Engineer: This site mixes greasy side chains with charges and exposed backbone, so a binder must cover the former without leaving buried polar groups unpaired. The target is an HTH cro/C1-type domain-containing protein from Bacillota: MISGKIKTLLKIRKCKAIAYSNALGLNKETALYTKYNRQSFKVQDLIILARLTNTKLAFIDEDNNPIVVFDTEDLEISPGE

The starting antibody Fv is: VH: DVQLQQSGAELVRPGASVKLSCKASGYTYYNYQIHWVKQTPVHGLEWIGAINMNDGDTAYSQKFKGKATKTADKSSSTAYMELRSLTSEDSAVYYCTITRAGFMPFGYWGQGTLVTVSS VL: DIVMTQSPKSMSMSVGERVTLSCKASENIENLLSWYQQKPEQSPKLLIYGASNRYTGVPDRFTGSGSATDFTLTLSSVQAEDLADYYCGQTLIVKRTFGAGTKLELK

Modelled complex:
Amino acid sequence: MISGKIKTLLKIRKCKAIAYSNALGLNKETALYTKYNRQSFKVQDLIILARLTNTKLAFIDEDNNPIVVFDTEDLEISPGE
Amino acid sequence: DVQLQQSGAELVRPGASVKLSCKASGYTYYNYQIHWVKQTPVHGLEWIGAINMNDGDTAYSQKFKGKATKTADKSSSTAYMELRSLTSEDSAVYYCTITRAGFMPFGYWGQGTLVTVSS
Amino acid sequence: DIVMTQSPKSMSMSVGERVTLSCKASENIENLLSWYQQKPEQSPKLLIYGASNRYTGVPDRFTGSGSATDFTLTLSSVQAEDLADYYCGQTLIVKRTFGAGTKLELK
């Protein structure tokens, strides 16, 4: 389950749920609870989770080599573009 | 090239209000916040509150509720903080700083705005 | 509130000395601690985040360590330009709190 794996990662990396809600933004505790219940996480939420937990979000090949790694820089947008 | 440009120094009388501004340039994420931090020799650095520049949501330190009101102009990437009913205890340097989703330390700081409340 | 307690309040030292600054949190903040440097007439600058990660441009003589409640900032060999006030701050919760600071002065 998506939500179960997310909670497991937080537990393994000893990250409190409040830290994840704060990393998502202001006043996000209820929104996070809703995401867990509906399994409605965005890719951006997982990138933030990876950064919080000091892990990588990536697609890997058949030999377990990373092909594409997402990071918080992928959340940047240029002003006026 | 990220810059936070704050409004100029204020000399005001007790009981008045002042509105401080903080303009962010070169720094746009889909989800970022402007924070305000007060600095005095007595109390050091004190977090006042924050505003999300994308959705307008706010958070305040309980100490500063009723004292500070934060607003934002999303189109100009400018955050504002109004301080009301000024007393000498409000004399301080006020910094703005920025956080983004996934990076919560204060990596960029404005230059600070000195507010002096004198009778 | 999460109370951040720094020690010492100030210290005098000679260039080249090794310095250790202490920051203690009133509750477990994981590794969500930052260190800031502030020189006179300047804004604070981020040195260390996540307890031990140097921010961009920070010299490697600055080392952060610790977790949970006890954190240290170590300067392996203090330089004249390192004379400043140093603050720790937690990022576990929305309400940020900071230590009272440690002033480094020239002996």

Analyst: Every structure and outcome here comes from a model's prediction, not from an experiment. Numbering is sequential along each chain. Residues marked heavy or light are the antibody's, and the rest are the target's. The reference is the best design so far.

Engineer: Take heavy Q33→F with light N28→D, L32→R and I93→Y. Heavy Q33 rests on L26, light N28's backbone hydrogen-bonds to K16, light L32 grazes A19 and L52, and light I93 contacts I18. Is binding predicted to tighten?

Analyst: No, it is predicted to be far looser. No reliable pose emerges, and the blame can't be assigned to any one swap.

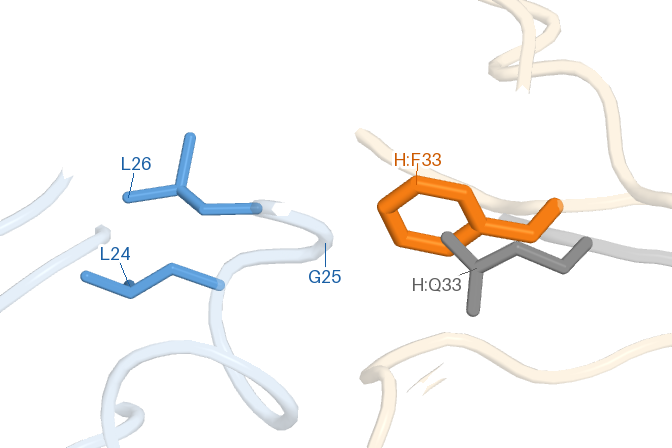
Heavy Q33→F near target L24, G25 and L26, with the old side chain gray, the new one orange and the target blue. Only one of the repeated predictions is pictured each time, with dashes for its possible hydrogen bonds; the description keeps to bonds found in a majority of the models.

Engineer: Where does light I93→T alone stand, changing that CDR-L3 contact with I18?

Analyst: Ahead in the predictions, so it becomes the reference. Threonine keeps I18, and its backbone hydrogen-bonds to N22. Heavy Y30 gains a bond to D45, while heavy Q33 moves from L26 to G25 and N27. Heavy A50 loses L26, and heavy D57 its bond to N27. The smaller side chain may let the interface resettle.

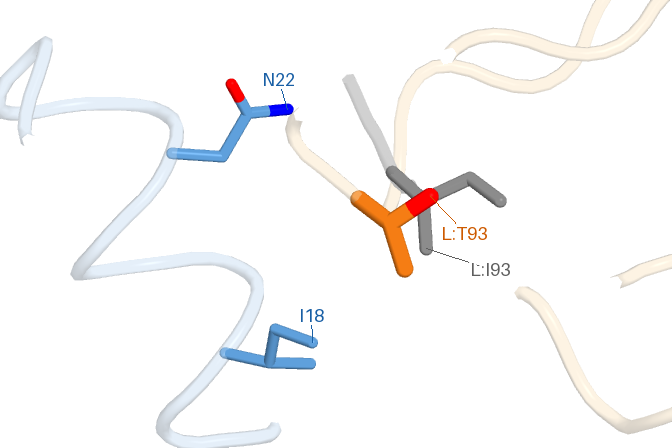
Light I93→T beside target I18 and N22.

Engineer: Heavy Y29 in CDR-H1 lies against E76. Would Y29→F make a stronger or weaker predicted binder?

Analyst: Weaker. Phenylalanine only brushes I77, and light R96 loses its bond to N22, though heavy Y27 picks up S78. Tyrosine's hydroxyl may suit the acidic neighbor better.

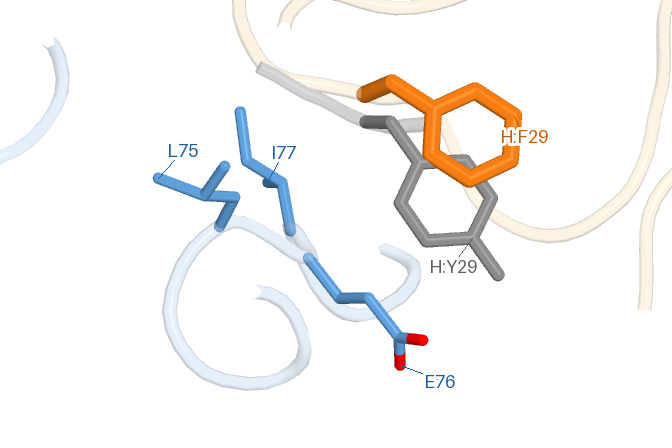
Heavy Y29→F near target L75, E76 and I77.

Engineer: Heavy G102 in CDR-H3 bonds backbone to backbone with A23. Is G102→A an upgrade?

Analyst: No, a large predicted downgrade, with no trustworthy pose. This close approach may leave no room for a methyl, or need a backbone shape that favors glycine.

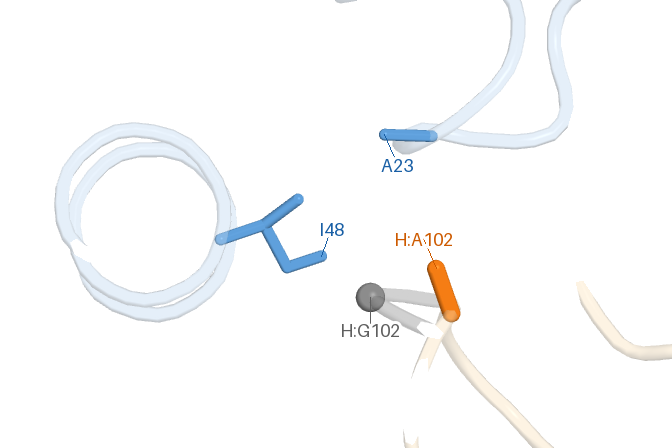
Heavy G102→A near target A23 and I48.

Engineer: Heavy T28 rests on I77, pairs with its backbone, and also hydrogen-bonds to the backbone of S78. Does T28→R tighten the modelled binding?

Analyst: No, it loosens it greatly, and the placement becomes uncertain. Losing threonine's short-range hydrogen bonds may be costly in this setting.

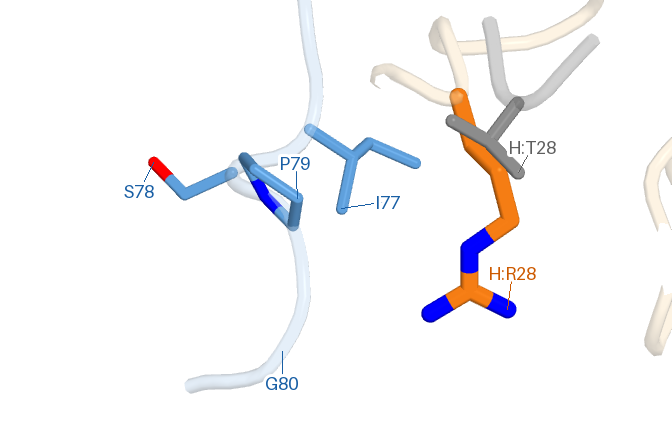
Heavy T28→R beside target I77, S78, P79 and G80.

Engineer: Consider heavy Y30→N and G102→N with light L92→F and T93→Q. Heavy Y30 contacts Q44, D45, I48 and L75, and heavy G102 holds A23. Light L92 covers K16, I18 and A19, light T93 touches I18, and both bond to N22. Where does that land?

Analyst: Far behind the reference in the predictions, without a dependable pose. Replacing the glycine could be enough, but the swaps can't be separated.

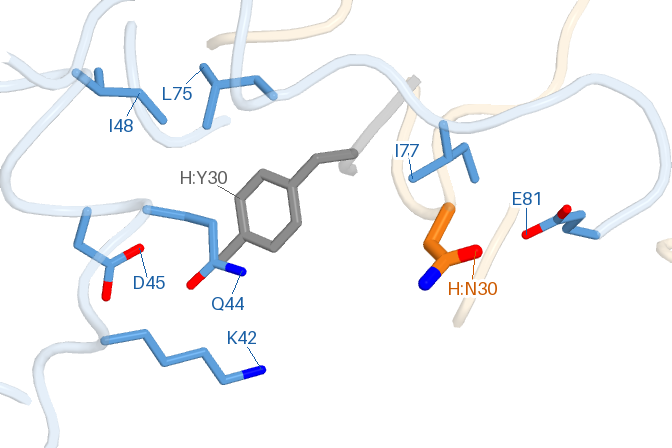
Heavy Y30→N, laid onto the earlier design's pose, with target Q44, D45, I48 and L75.

Engineer: And heavy G102→Y alone, at that backbone contact with A23: stronger or weaker?

Analyst: Much weaker, as modelled, and again it finds no convincing placement. Small and large replacements both fare badly, suggesting the position needs glycine.

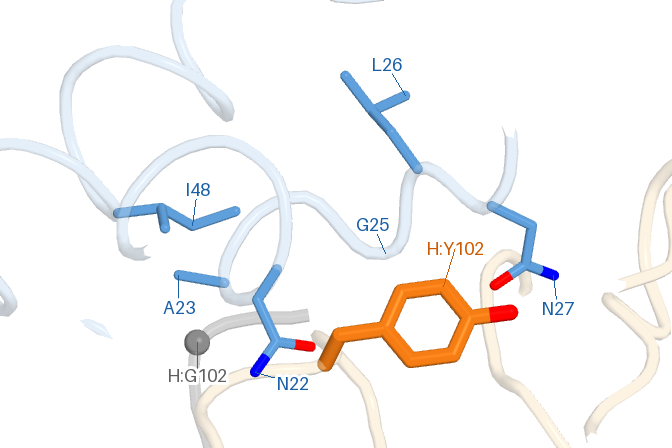
Heavy G102→Y, laid onto the earlier design's pose, near target N22, A23 and I48.

Engineer: Now combine heavy T28→R, Y29→F, Q33→N and P105→E. The old residues touch, in order, I77 and S78, then E76, then G25 and N27, while the proline has no lasting contact. An upgrade?

Analyst: Yes, a predicted upgrade, and all four carry forward. Heavy R28 keeps the backbone pairing with I77, heavy F29 lies on E76, and heavy N33 bonds to N27 and G25's backbone. Heavy E105 forms a salt bridge with R51. Heavy G102's backbone also bonds to R51, and heavy F103 settles against R51 and T72. The first two swaps each hurt alone, so context matters. Engaging R51 may compensate, but no design isolates that.

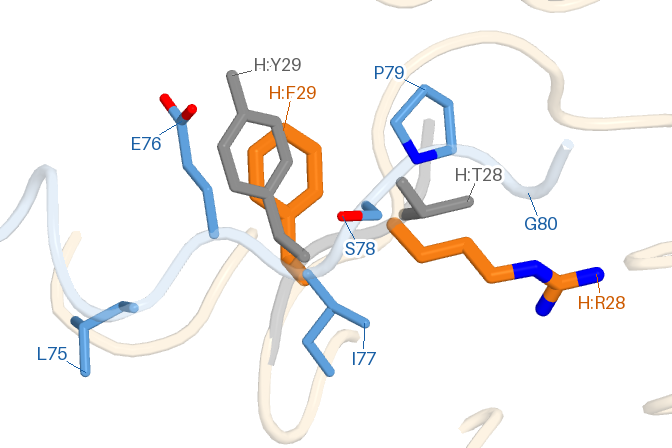
Heavy T28→R and Y29→F along target L75 through G80.

Engineer: Heavy Y27 leans on P79. Is Y27→V expected to bind more tightly?

Analyst: Yes, more tightly in the model, making it the reference. Valine has no persistent target contact, but heavy F29 now reaches L75. Removing the ring may let CDR-H1 seat better.

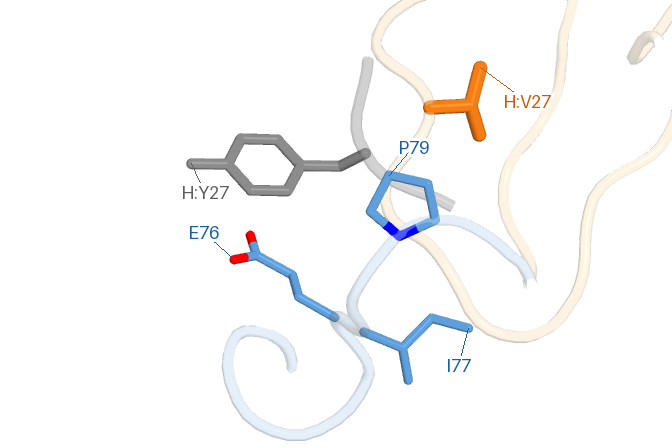
Heavy Y27→V near target E76, I77 and P79.

Engineer: With heavy F29 on L75 and E76, where does the reversal F29→Y stand?

Analyst: Ahead, by prediction, and it is kept. The contacts stay the same, so they don't explain the gain, but tyrosine has now beaten phenylalanine in two settings.

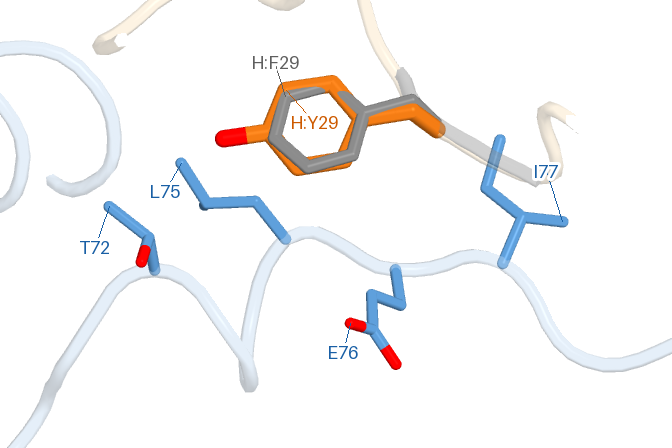
Heavy F29→Y near target T72, L75, E76 and I77.

Engineer: Heavy F103 sits against R51 and T72. Would you call F103→L stronger or weaker?

Analyst: Far weaker in the prediction. Leucine hardly reaches R51, and heavy Y30 loses its backbone bond to L75, though heavy D57 gains K28. A flat aromatic face probably suits arginine better than a branched chain does.

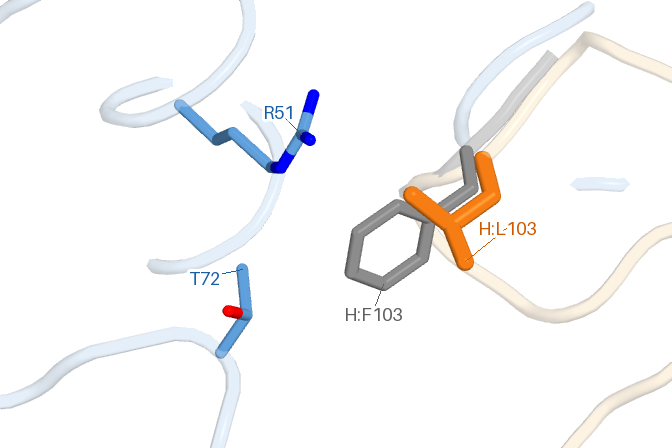
Heavy F103→L beside target R51 and T72.

Engineer: Take heavy R28→Y, Y29→T, N33→S and A50→T. In order, the old residues touch I77 and P79, then L75 and E76, then G25 and N27, while the alanine skims N27. Is that an upgrade?

Analyst: No, a predicted downgrade. Heavy Y28 and T50 preserve their predecessors' contacts, but heavy T29 only grazes L75 and I77, heavy S33 disengages, and heavy Y30 loses its backbone bond to L75. The shortened side chains are plausible causes, though neither is isolated.

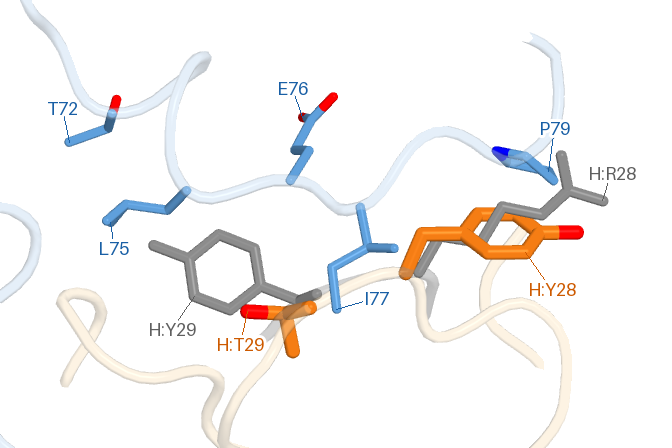
Heavy R28→Y and Y29→T near target L75, E76, I77 and P79.

Engineer: Heavy M104 covers N22 and A23. Does M104→V tighten predicted binding?

Analyst: No, it is predicted to bind about as tightly, so the reference stays. Valine covers the same residues, suggesting a smaller nonpolar group suffices.

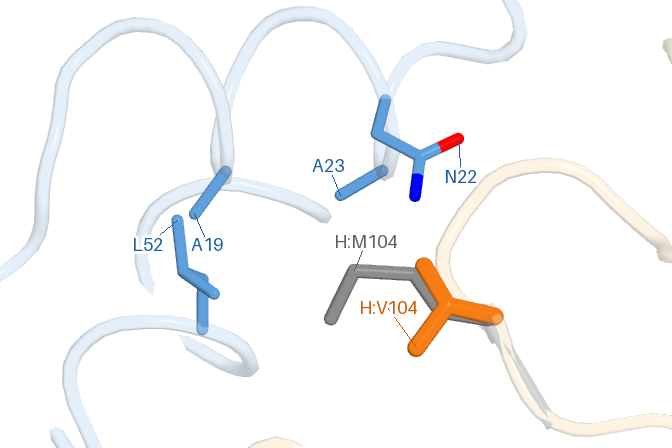
Heavy M104→V near target A19, N22, A23 and L52.

Engineer: Light R96 hydrogen-bonds to N22. Where does R96→N fall?

Analyst: Level with the reference in the predictions, and it isn't adopted. That bond goes, as does light V94's contact with N22, while heavy D57 gains K28. The arginine seems dispensable, perhaps because CDR-L3's backbone also holds N22.

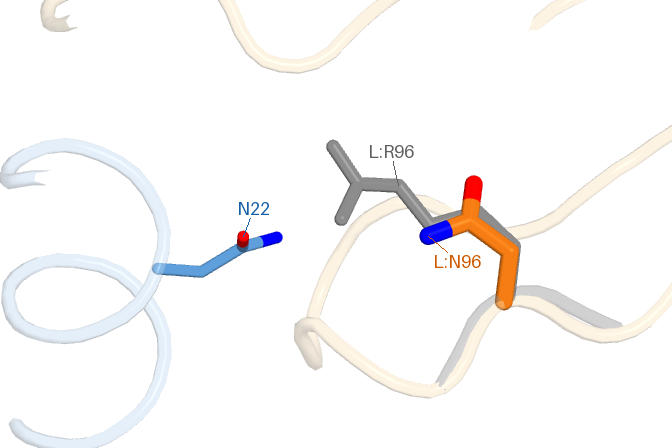
Light R96→N beside target N22.

Engineer: Back at heavy M104, over N22 and A23, is M104→K stronger or weaker?

Analyst: Weaker, the model says. Lysine keeps both contacts, and heavy D57 gains K28. Since valine is tolerated, the likely cost is a charge placed against a partly nonpolar helix face.

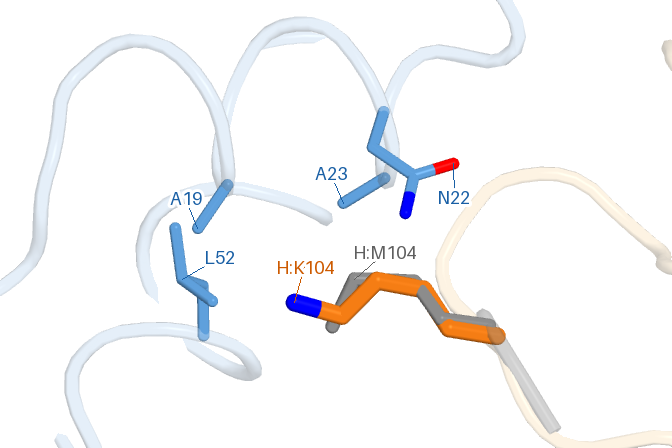
Heavy M104→K near target A19, N22, A23 and L52.

Engineer: Which design is best overall?

Analyst: The one carrying light I93→T and heavy Y27→V, T28→R, Q33→N and P105→E, with heavy Y29 restored. It is predicted to bind far better than the start, with a confidently modelled interface: VH: DVQLQQSGAELVRPGASVKLSCKASGVRYYNYNIHWVKQTPVHGLEWIGAINMNDGDTAYSQKFKGKATKTADKSSSTAYMELRSLTSEDSAVYYCTITRAGFMEFGYWGQGTLVTVSS VL: DIVMTQSPKSMSMSVGERVTLSCKASENIENLLSWYQQKPEQSPKLLIYGASNRYTGVPDRFTGSGSATDFTLTLSSVQAEDLADYYCGQTLTVKRTFGAGTKLELK

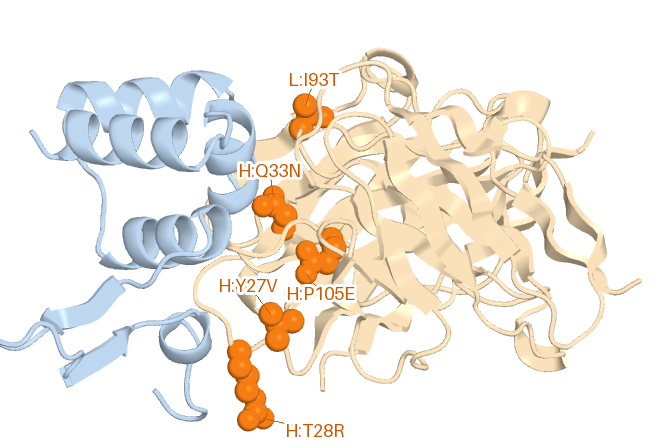
The final complex, with the target pale blue, the binder pale orange and side chains that differ from the start as orange spheres.

Engineer: What does this target want from a binder?

Analyst: The predictions favor glycine at heavy 102 against A23, an aromatic ring at heavy 103 against R51 and T72, and a nonpolar side chain at heavy 104. They favor tyrosine at heavy 29 over L75 and E76, and valine over tyrosine at heavy 27. Heavy Y30 and R28 pair with the backbone of L75 and I77, while heavy N33 supplies an amide for G25 and N27. Light L92 and the smaller, polar light T93 cover I18 and hold N22 through their backbones.

Heavy E105 arrives in a favorable combination, but its salt bridge is absent from the final model, so its role is uncertain. The predictions argue against a side chain at heavy 102, leucine at heavy 103, lysine at heavy 104, and introducing heavy R28 without its accompanying swaps.